# Shaping an antibody Fv against RelG

Our target was the bacterial toxin RelG: MAAYSIFLKESVRKDLESIPKSDLQRIMVRIGSLADDPRPTGCEKLSGQEKYRLRQGNYRIIYSIQDAELTIWVVKVGHRREVYRS

We started from this Fv, numbered sequentially along each chain: VH: EVQLQESGPGLAKPSQTLSLTCSVTGSSVITGFWNWIRKFPGNKLEYMGYIDFRGNTYYNPSLKSQISITRDTSKNHYYLQLNSVTTEDTATYYCARTRNLYWEFDVWGTGTTVTVSS VL: DIVLTQSPASLPVSLGQRATISCRASKSLSDILLEQIHWYQQKPGQPPKPLIYLVSELYSGVPARFSGSGSGTDFTLNIHPVEEEDAATYYCQHGSGDYSTFGGGTKLEIK

Predicted structure:
């Protein structure tokens, strides 16, 4: 079964508003590809959670997979530089 | 490989209800969004509506009083019902899938032509 | 709510030349988070086939002679060089979760 539905958490819509349009298009294409391959090469499963991290350029996409429901929820999109501030 | 195939009567009379079936293989109707689209004589396309993975429907407002889209998850089919047809409903009817957040149609059926005439 | 206007309706073109097909949206898509303009090819006796999504992204297996561009209200499909197999009707489409709409189609004919 290669057909996952993809949803964006409400907070992600705010994350995307600050992203330049050219980066945004590449990020959205990357997110869309998860419908056919929810665990692509280069994804990282985050410890202790059913969440994954995937890179697209200077951005990181955090998402969860619900295999029984064939559903992916994108929960965070952020610039990788912001990780270094914590 | 995902495949969609429409089936229907070919011919209908004005005022009748048109019923079409989309048979889905290689994917499940409980995933994604499952659409109906028609092409009129003259090659214009009209979006009709969808049924989604949860069973919720959306209908084109121009068709809202006539249209119903349902599914049978055990047969992996979904259906179009169009009430009170007229000759203006003569078209080739397609089923089509949307799976991602761009709302494009990535897989189409082969189409079934329905002529409405007395 | 969005109407798509394609031009021209009929496009005769010689082999090897450039074909340019226009799709104009009734409202600017630049104010929308993502410009969801997609292109399809339909050959006689066949269903529509996806060519391009999100203005400019080619579907897998679509030849590089196809390209899409545009922003705001004006979007373009280009075919260069045109080959015999490109004779078809081309449609633009805009989609959102609430509604989908198609352009009126452009019939490409080889002279």

Every structure and binding effect here came from computation, with nothing measured at the bench.

## The heavy-chain loops and CDR-L1

We began with H:p.Ile30Arg (H: marks the heavy chain, L: the light, and target residues go unprefixed). This CDR-H1 isoleucine had no stable contact with RelG. Predicted affinity stayed about the same, so the starting design remained the current lead. The arginine found no steady partner either, which probably explained the indifference.

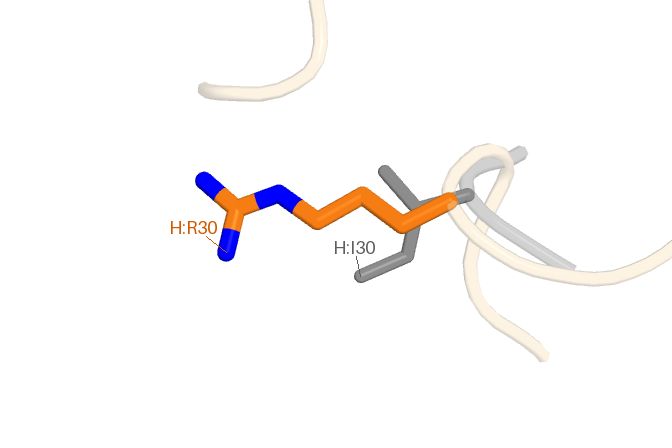
H:p.Ile30Arg, with the old side chain gray and the new one orange; target residues, blue in other close-ups, were too distant to draw. Dashes in these pictures mark polar contacts in a single prediction; the text follows the consensus of the predictions, so the two can differ.

Next came H:p.Tyr102Leu in CDR-H3. The tyrosine lay against Met28 and Gly32 on a target helix and hydrogen-bonded to the backbone of Met28, Val29 and Gly32. The variant was predicted to bind more weakly. Leucine merely grazed Met28, suggesting that it could not cover the helix as the broad ring had.

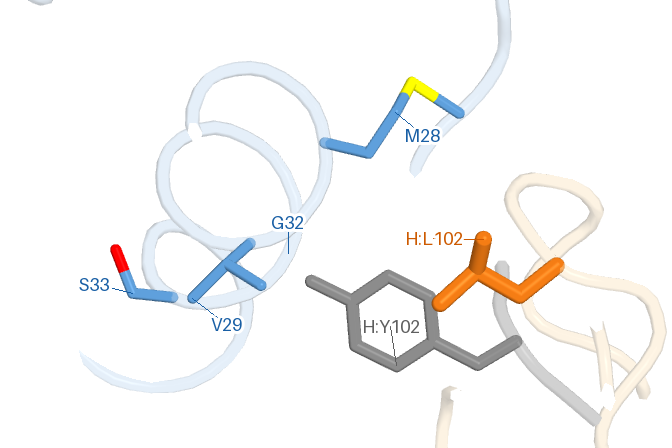
H:p.Tyr102Leu beside target Met28, Val29, Gly32 and Ser33.

In H:p.Thr31Leu/L:p.Leu34Trp, the old threonine had rested on Leu70, and the old CDR-L1 leucine on Met28. The pair was expected to leave affinity essentially unchanged and was not kept. H:Leu31 still met Leu70, and L:Trp34 reached Leu8, Leu16 and Met28, but L:Leu33 lost Leu24. Gains and losses may have cancelled.

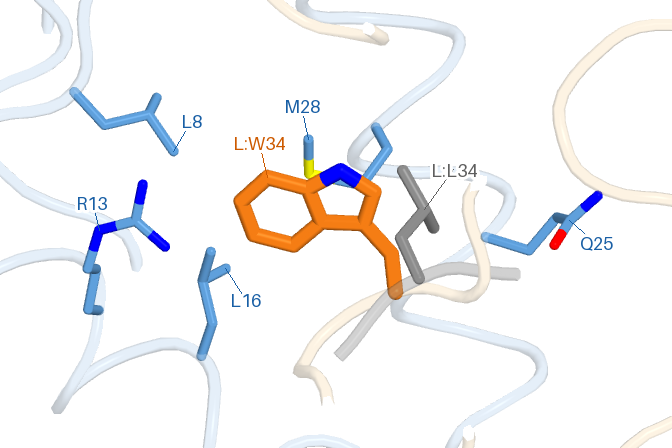
L:p.Leu34Trp among target Leu8, Arg13, Leu16, Gln25 and Met28.

The next trial was H:p.Thr31Ser/H:p.Arg99Tyr/L:p.Ser30Ile. Beforehand, H:Thr31 touched Leu70, H:Arg99 formed a salt bridge with Asp36, and L:Ser30 made a backbone hydrogen bond to Lys21. This combination was expected to reduce affinity. H:Ser31 now made a backbone hydrogen bond to Ser5, L:Ile30 preserved the Lys21 bond, and H:Tyr99 leaned on Ser5. Losing the salt bridge was a plausible cost, though no variant isolated it.

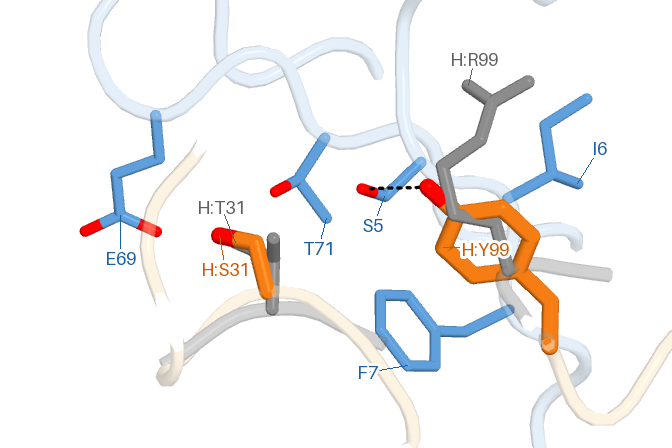
H:p.Thr31Ser/H:p.Arg99Tyr near target Ser5, Ile6 and Phe7, with the old binder superimposed on the new pose.

## Around CDR-L2 and the target helix

We then had L:p.Tyr53Leu, at a framework tyrosine that only brushed Val29. The result was expected to be a weaker binder. Leucine made glancing contact with Gln25, and L:Ile32 lost its backbone hydrogen bond to Lys21. Such faint local contacts explained little; perhaps the tyrosine supported neighbouring loops.

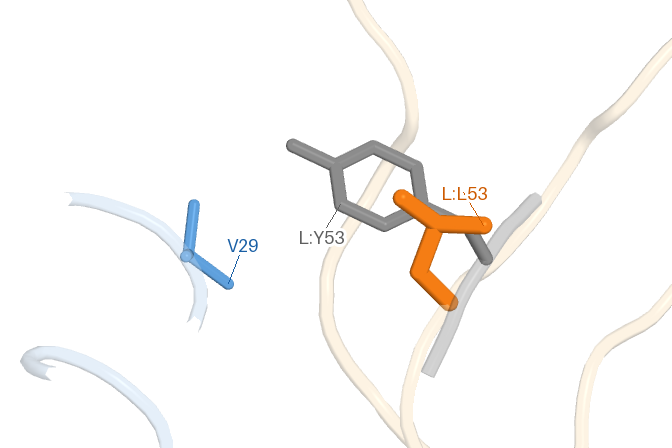
L:p.Tyr53Leu beside target Val29.

H:p.Phe53Ser/L:p.Tyr53Met replaced that same tyrosine near Val29, along with a CDR-H2 phenylalanine that sat against Phe7 on a target strand. This variant was predicted to bind more weakly. It could not be placed reliably on RelG, so its contacts were unknown, and removing either ring might have been responsible.

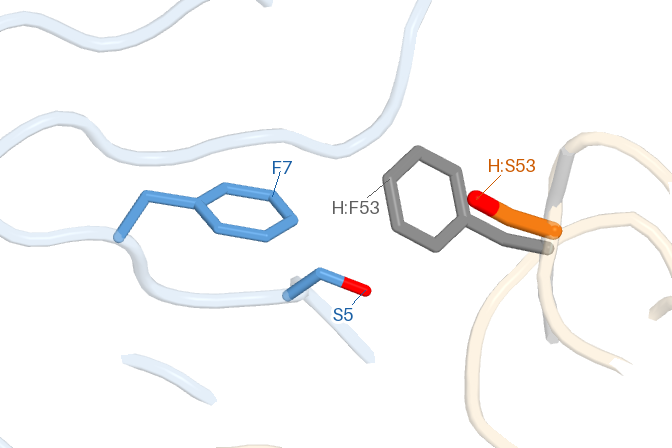
H:p.Phe53Ser near target Ser5 and Phe7, with the variant superimposed on the earlier pose.

With H:p.Arg97Lys/L:p.Leu54Tyr, the edits fell on a CDR-H3 arginine that skimmed Ala3 and a CDR-L2 leucine with a backbone hydrogen bond to Gln25. They were expected to reduce affinity sharply. The modelled complex was too uncertain to reveal new contacts or say which edit mattered.

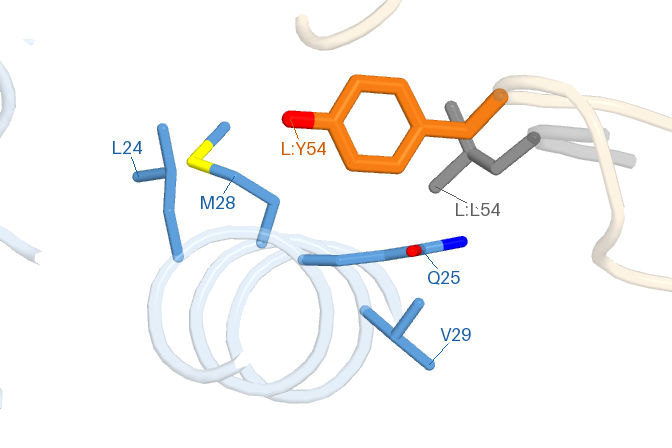
L:p.Leu54Tyr with target Leu24, Gln25, Met28 and Val29.

L:p.Ile32Tyr/L:p.Leu54Phe changed residues that made backbone hydrogen bonds to Lys21 and Gln25, respectively. The design was expected to be a weaker binder. L:Tyr32 retained the Lys21 bond, while L:Phe54 exchanged the Gln25 bond for contact with Met28 and Val29. Together with the previous trial, this hinted that a ring fitted poorly in place of L:Leu54, although neither ring was tested alone.

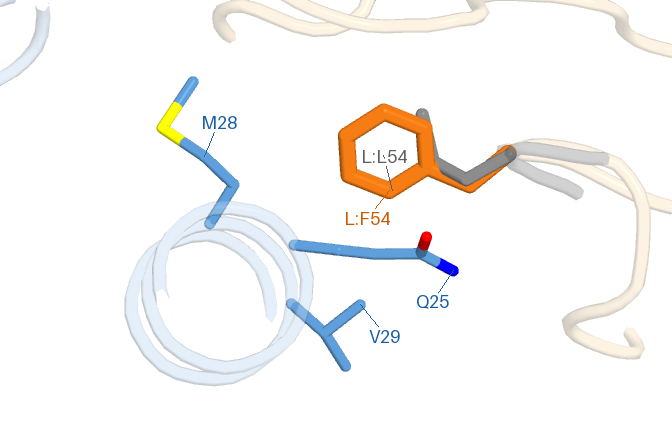
L:p.Leu54Phe with target Gln25, Met28 and Val29.

## CDR-H1, CDR-H2 and the target strands

Back in CDR-H1, H:p.Gly32Leu replaced a glycine whose backbone hydrogen-bonded to Ser5. This edit was expected to enhance affinity, and the variant became the current lead. Leucine kept that bond and settled against Ala3 and Ser5, while H:Phe53 also gained contact with Ser5. Filling space beside the strand apparently outweighed the loss of the Lys21 backbone bonds from L:Ser30 and L:Ile32.

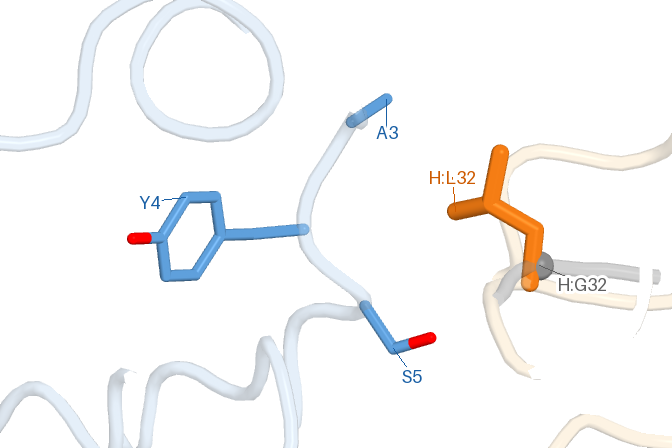
H:p.Gly32Leu beside target Ala3, Tyr4 and Ser5.

On that background came H:p.Thr31Val/H:p.Tyr102Lys/L:p.Tyr53Leu. H:Thr31 had touched Leu70, H:Tyr102 had covered Met28 and bonded to the helix backbone, and L:Tyr53 had just reached Val29. The variant was predicted to bind far more weakly. No dependable arrangement emerged, but replacing either tyrosine alone had already lowered predicted affinity, making those edits the likelier causes.

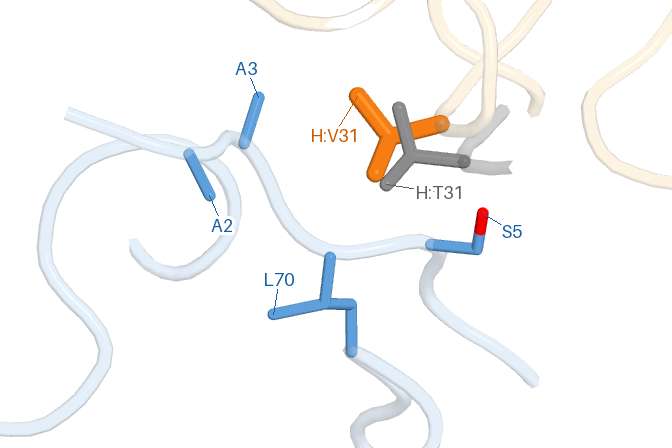
H:p.Thr31Val among target Ala2, Ala3, Ser5 and Leu70.

H:p.Thr31Ser/H:p.Phe53Asp altered the threonine on Leu70 and the phenylalanine that by then contacted Ser5, Phe7 and Thr71. This design was predicted to bind more tightly, and both edits joined the current lead. H:Ser31 stayed against Leu70 and hydrogen-bonded to the Ala3 backbone; H:Asp53 hydrogen-bonded to Ser5 while still touching Phe7. Small polar groups seemed to suit this surface, although the credit could not be divided, and the serine had also appeared in a losing combination.

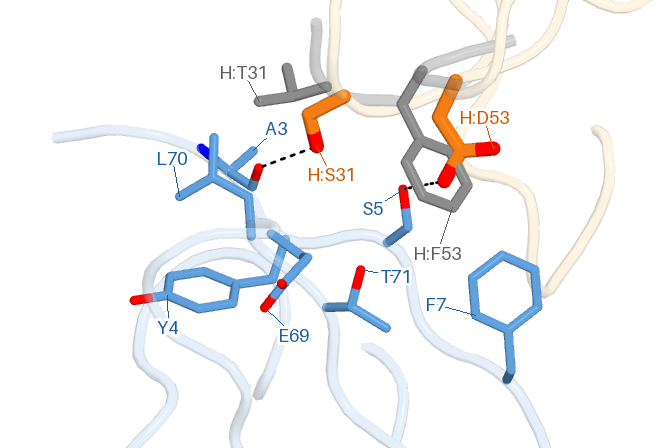
H:p.Thr31Ser/H:p.Phe53Asp with target Ala3, Ser5, Phe7, Leu70 and Thr71.

## The light-chain loops and CDR-H3

In CDR-L2, L:p.Ser56Asn replaced a serine hydrogen-bonded to Gln25. The variant was predicted to bind about as tightly as the current lead and was set aside. Asparagine also bonded to Gln25, so the two polar side chains probably did the same job. L:Ile32 regained its backbone bond to Lys21 without evident benefit.

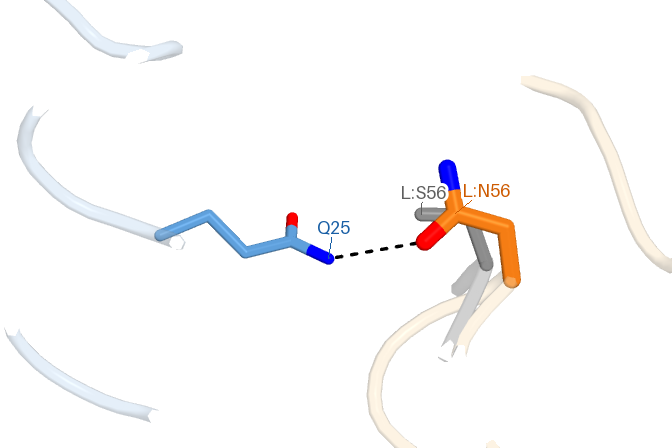
L:p.Ser56Asn beside target Gln25.

Then came H:p.Asp53Tyr/H:p.Leu101Lys/L:p.Leu34Pro. H:Asp53 had engaged Ser5 and Phe7, H:Leu101 had nestled among Ile6, Leu8, Met28 and Ile31, and L:Leu34 had met Leu24 and Met28. The result was expected to be a much weaker binder. H:Tyr53 kept only Phe7 and L:Pro34 kept its partners, but H:Lys101 made no lasting contact, and H:Tyr102 let go of Met28 and Val29. New contacts from H:Phe33 to Phe7, H:Arg99 to Ala35 and H:Trp103 to Met28 did not compensate. The likeliest explanation was that a hydrophobic patch could not accommodate lysine's charge, though the other edits may have contributed.

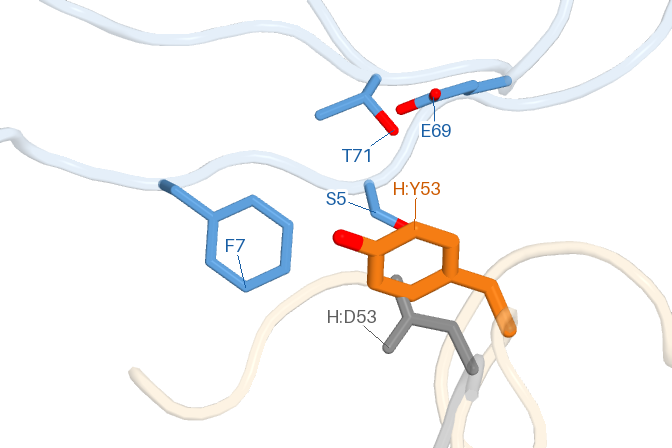
H:p.Asp53Tyr near target Ser5, Phe7, Glu69 and Thr71.

Before H:p.Asn100Pro/H:p.Tyr102Phe/L:p.Leu33Gly, the asparagine hydrogen-bonded to the Ile6 backbone, the tyrosine held Met28 and the helix backbone, and the leucine touched Leu16. Together these edits were expected to enhance affinity, and all were carried forward. H:Pro100 and H:Phe33 now pressed against Phe7, H:Phe102 stayed on Met28, and L:Gly33 lightly brushed Lys21 and Leu24. Salt bridges appeared from L:Asp31 to Arg13 and from L:Glu35 to Lys21, while H:Asp53 lost its Ser5 bond. Glycine may have let CDR-L1 rearrange, but no edit could be credited alone. The tyrosine's hydroxyl seemed dispensable here, with the ring retained.

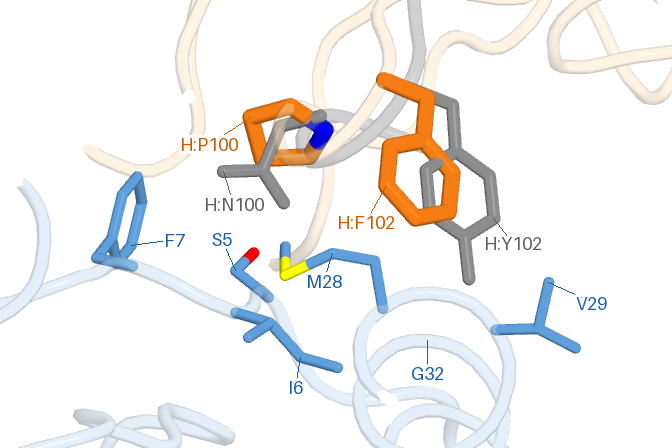
H:p.Asn100Pro/H:p.Tyr102Phe with target Ser5, Ile6, Phe7, Met28, Val29 and Gly32.

## The edge of CDR-H1

H:p.Ile30Arg came up again, with the isoleucine now just within reach of Leu70. Expected affinity hardly moved, and the current lead stood. Arginine again formed no persistent contact, consistent with a position at the margin of the interface.

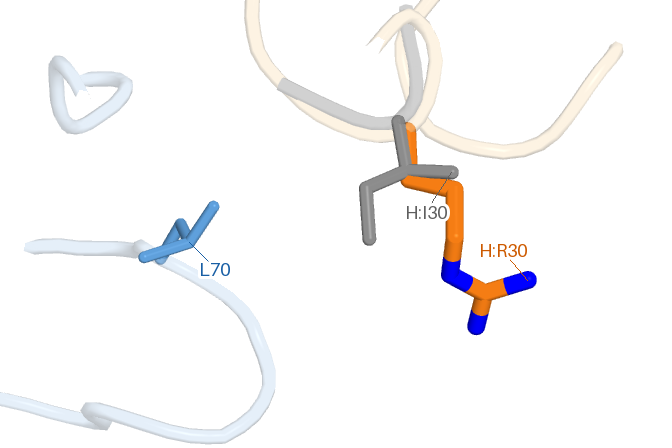
H:p.Ile30Arg near target Leu70.

## The whole interface

The best design carried H:p.Thr31Ser/H:p.Gly32Leu/H:p.Phe53Asp/H:p.Asn100Pro/H:p.Tyr102Phe/L:p.Leu33Gly. It was predicted to bind far more tightly than the start, with a confidently modelled interface.

Its sequence was: VH: EVQLQESGPGLAKPSQTLSLTCSVTGSSVISLFWNWIRKFPGNKLEYMGYIDDRGNTYYNPSLKSQISITRDTSKNHYYLQLNSVTTEDTATYYCARTRPLFWEFDVWGTGTTVTVSS VL: DIVLTQSPASLPVSLGQRATISCRASKSLSDIGLEQIHWYQQKPGQPPKPLIYLVSELYSGVPARFSGSGSGTDFTLNIHPVEEEDAATYYCQHGSGDYSTFGGGTKLEIK

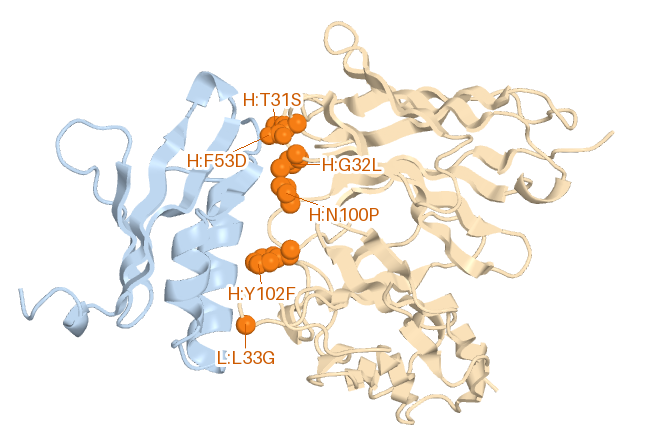
The final complex, with RelG pale blue, the binder pale orange and side chains that differed from the start as orange spheres.

So what did RelG want from a binder? At the centre, the predictions favored hydrophobic side chains around Met28: H:Leu101 between strand and helix, an aromatic ring such as H:Phe102, and L:Ile32 and L:Leu34 alongside. Along the strands, they favored H:Leu32 over glycine beside Ser5, the only improvement traced to a single edit. In combinations, they also favored small, polar H:Ser31 and H:Asp53, and H:Pro100 against Phe7 together with H:Phe33.

Around that centre, the favored design matched charges, pairing H:Arg99 with Asp36 and, on either side of flexible L:Gly33, L:Asp31 with Arg13 and L:Glu35 with Lys21. L:Glu57 and the backbone of L:Leu54 hydrogen-bonded to Gln25.

The predictions argued against trading the rings of H:Tyr102 or L:Tyr53 for leucine. More tentatively, since these edits came with others, they discouraged a ring in place of L:Leu54, giving up the Asp36 salt bridge, and putting lysine into the hydrophobic patch around Met28.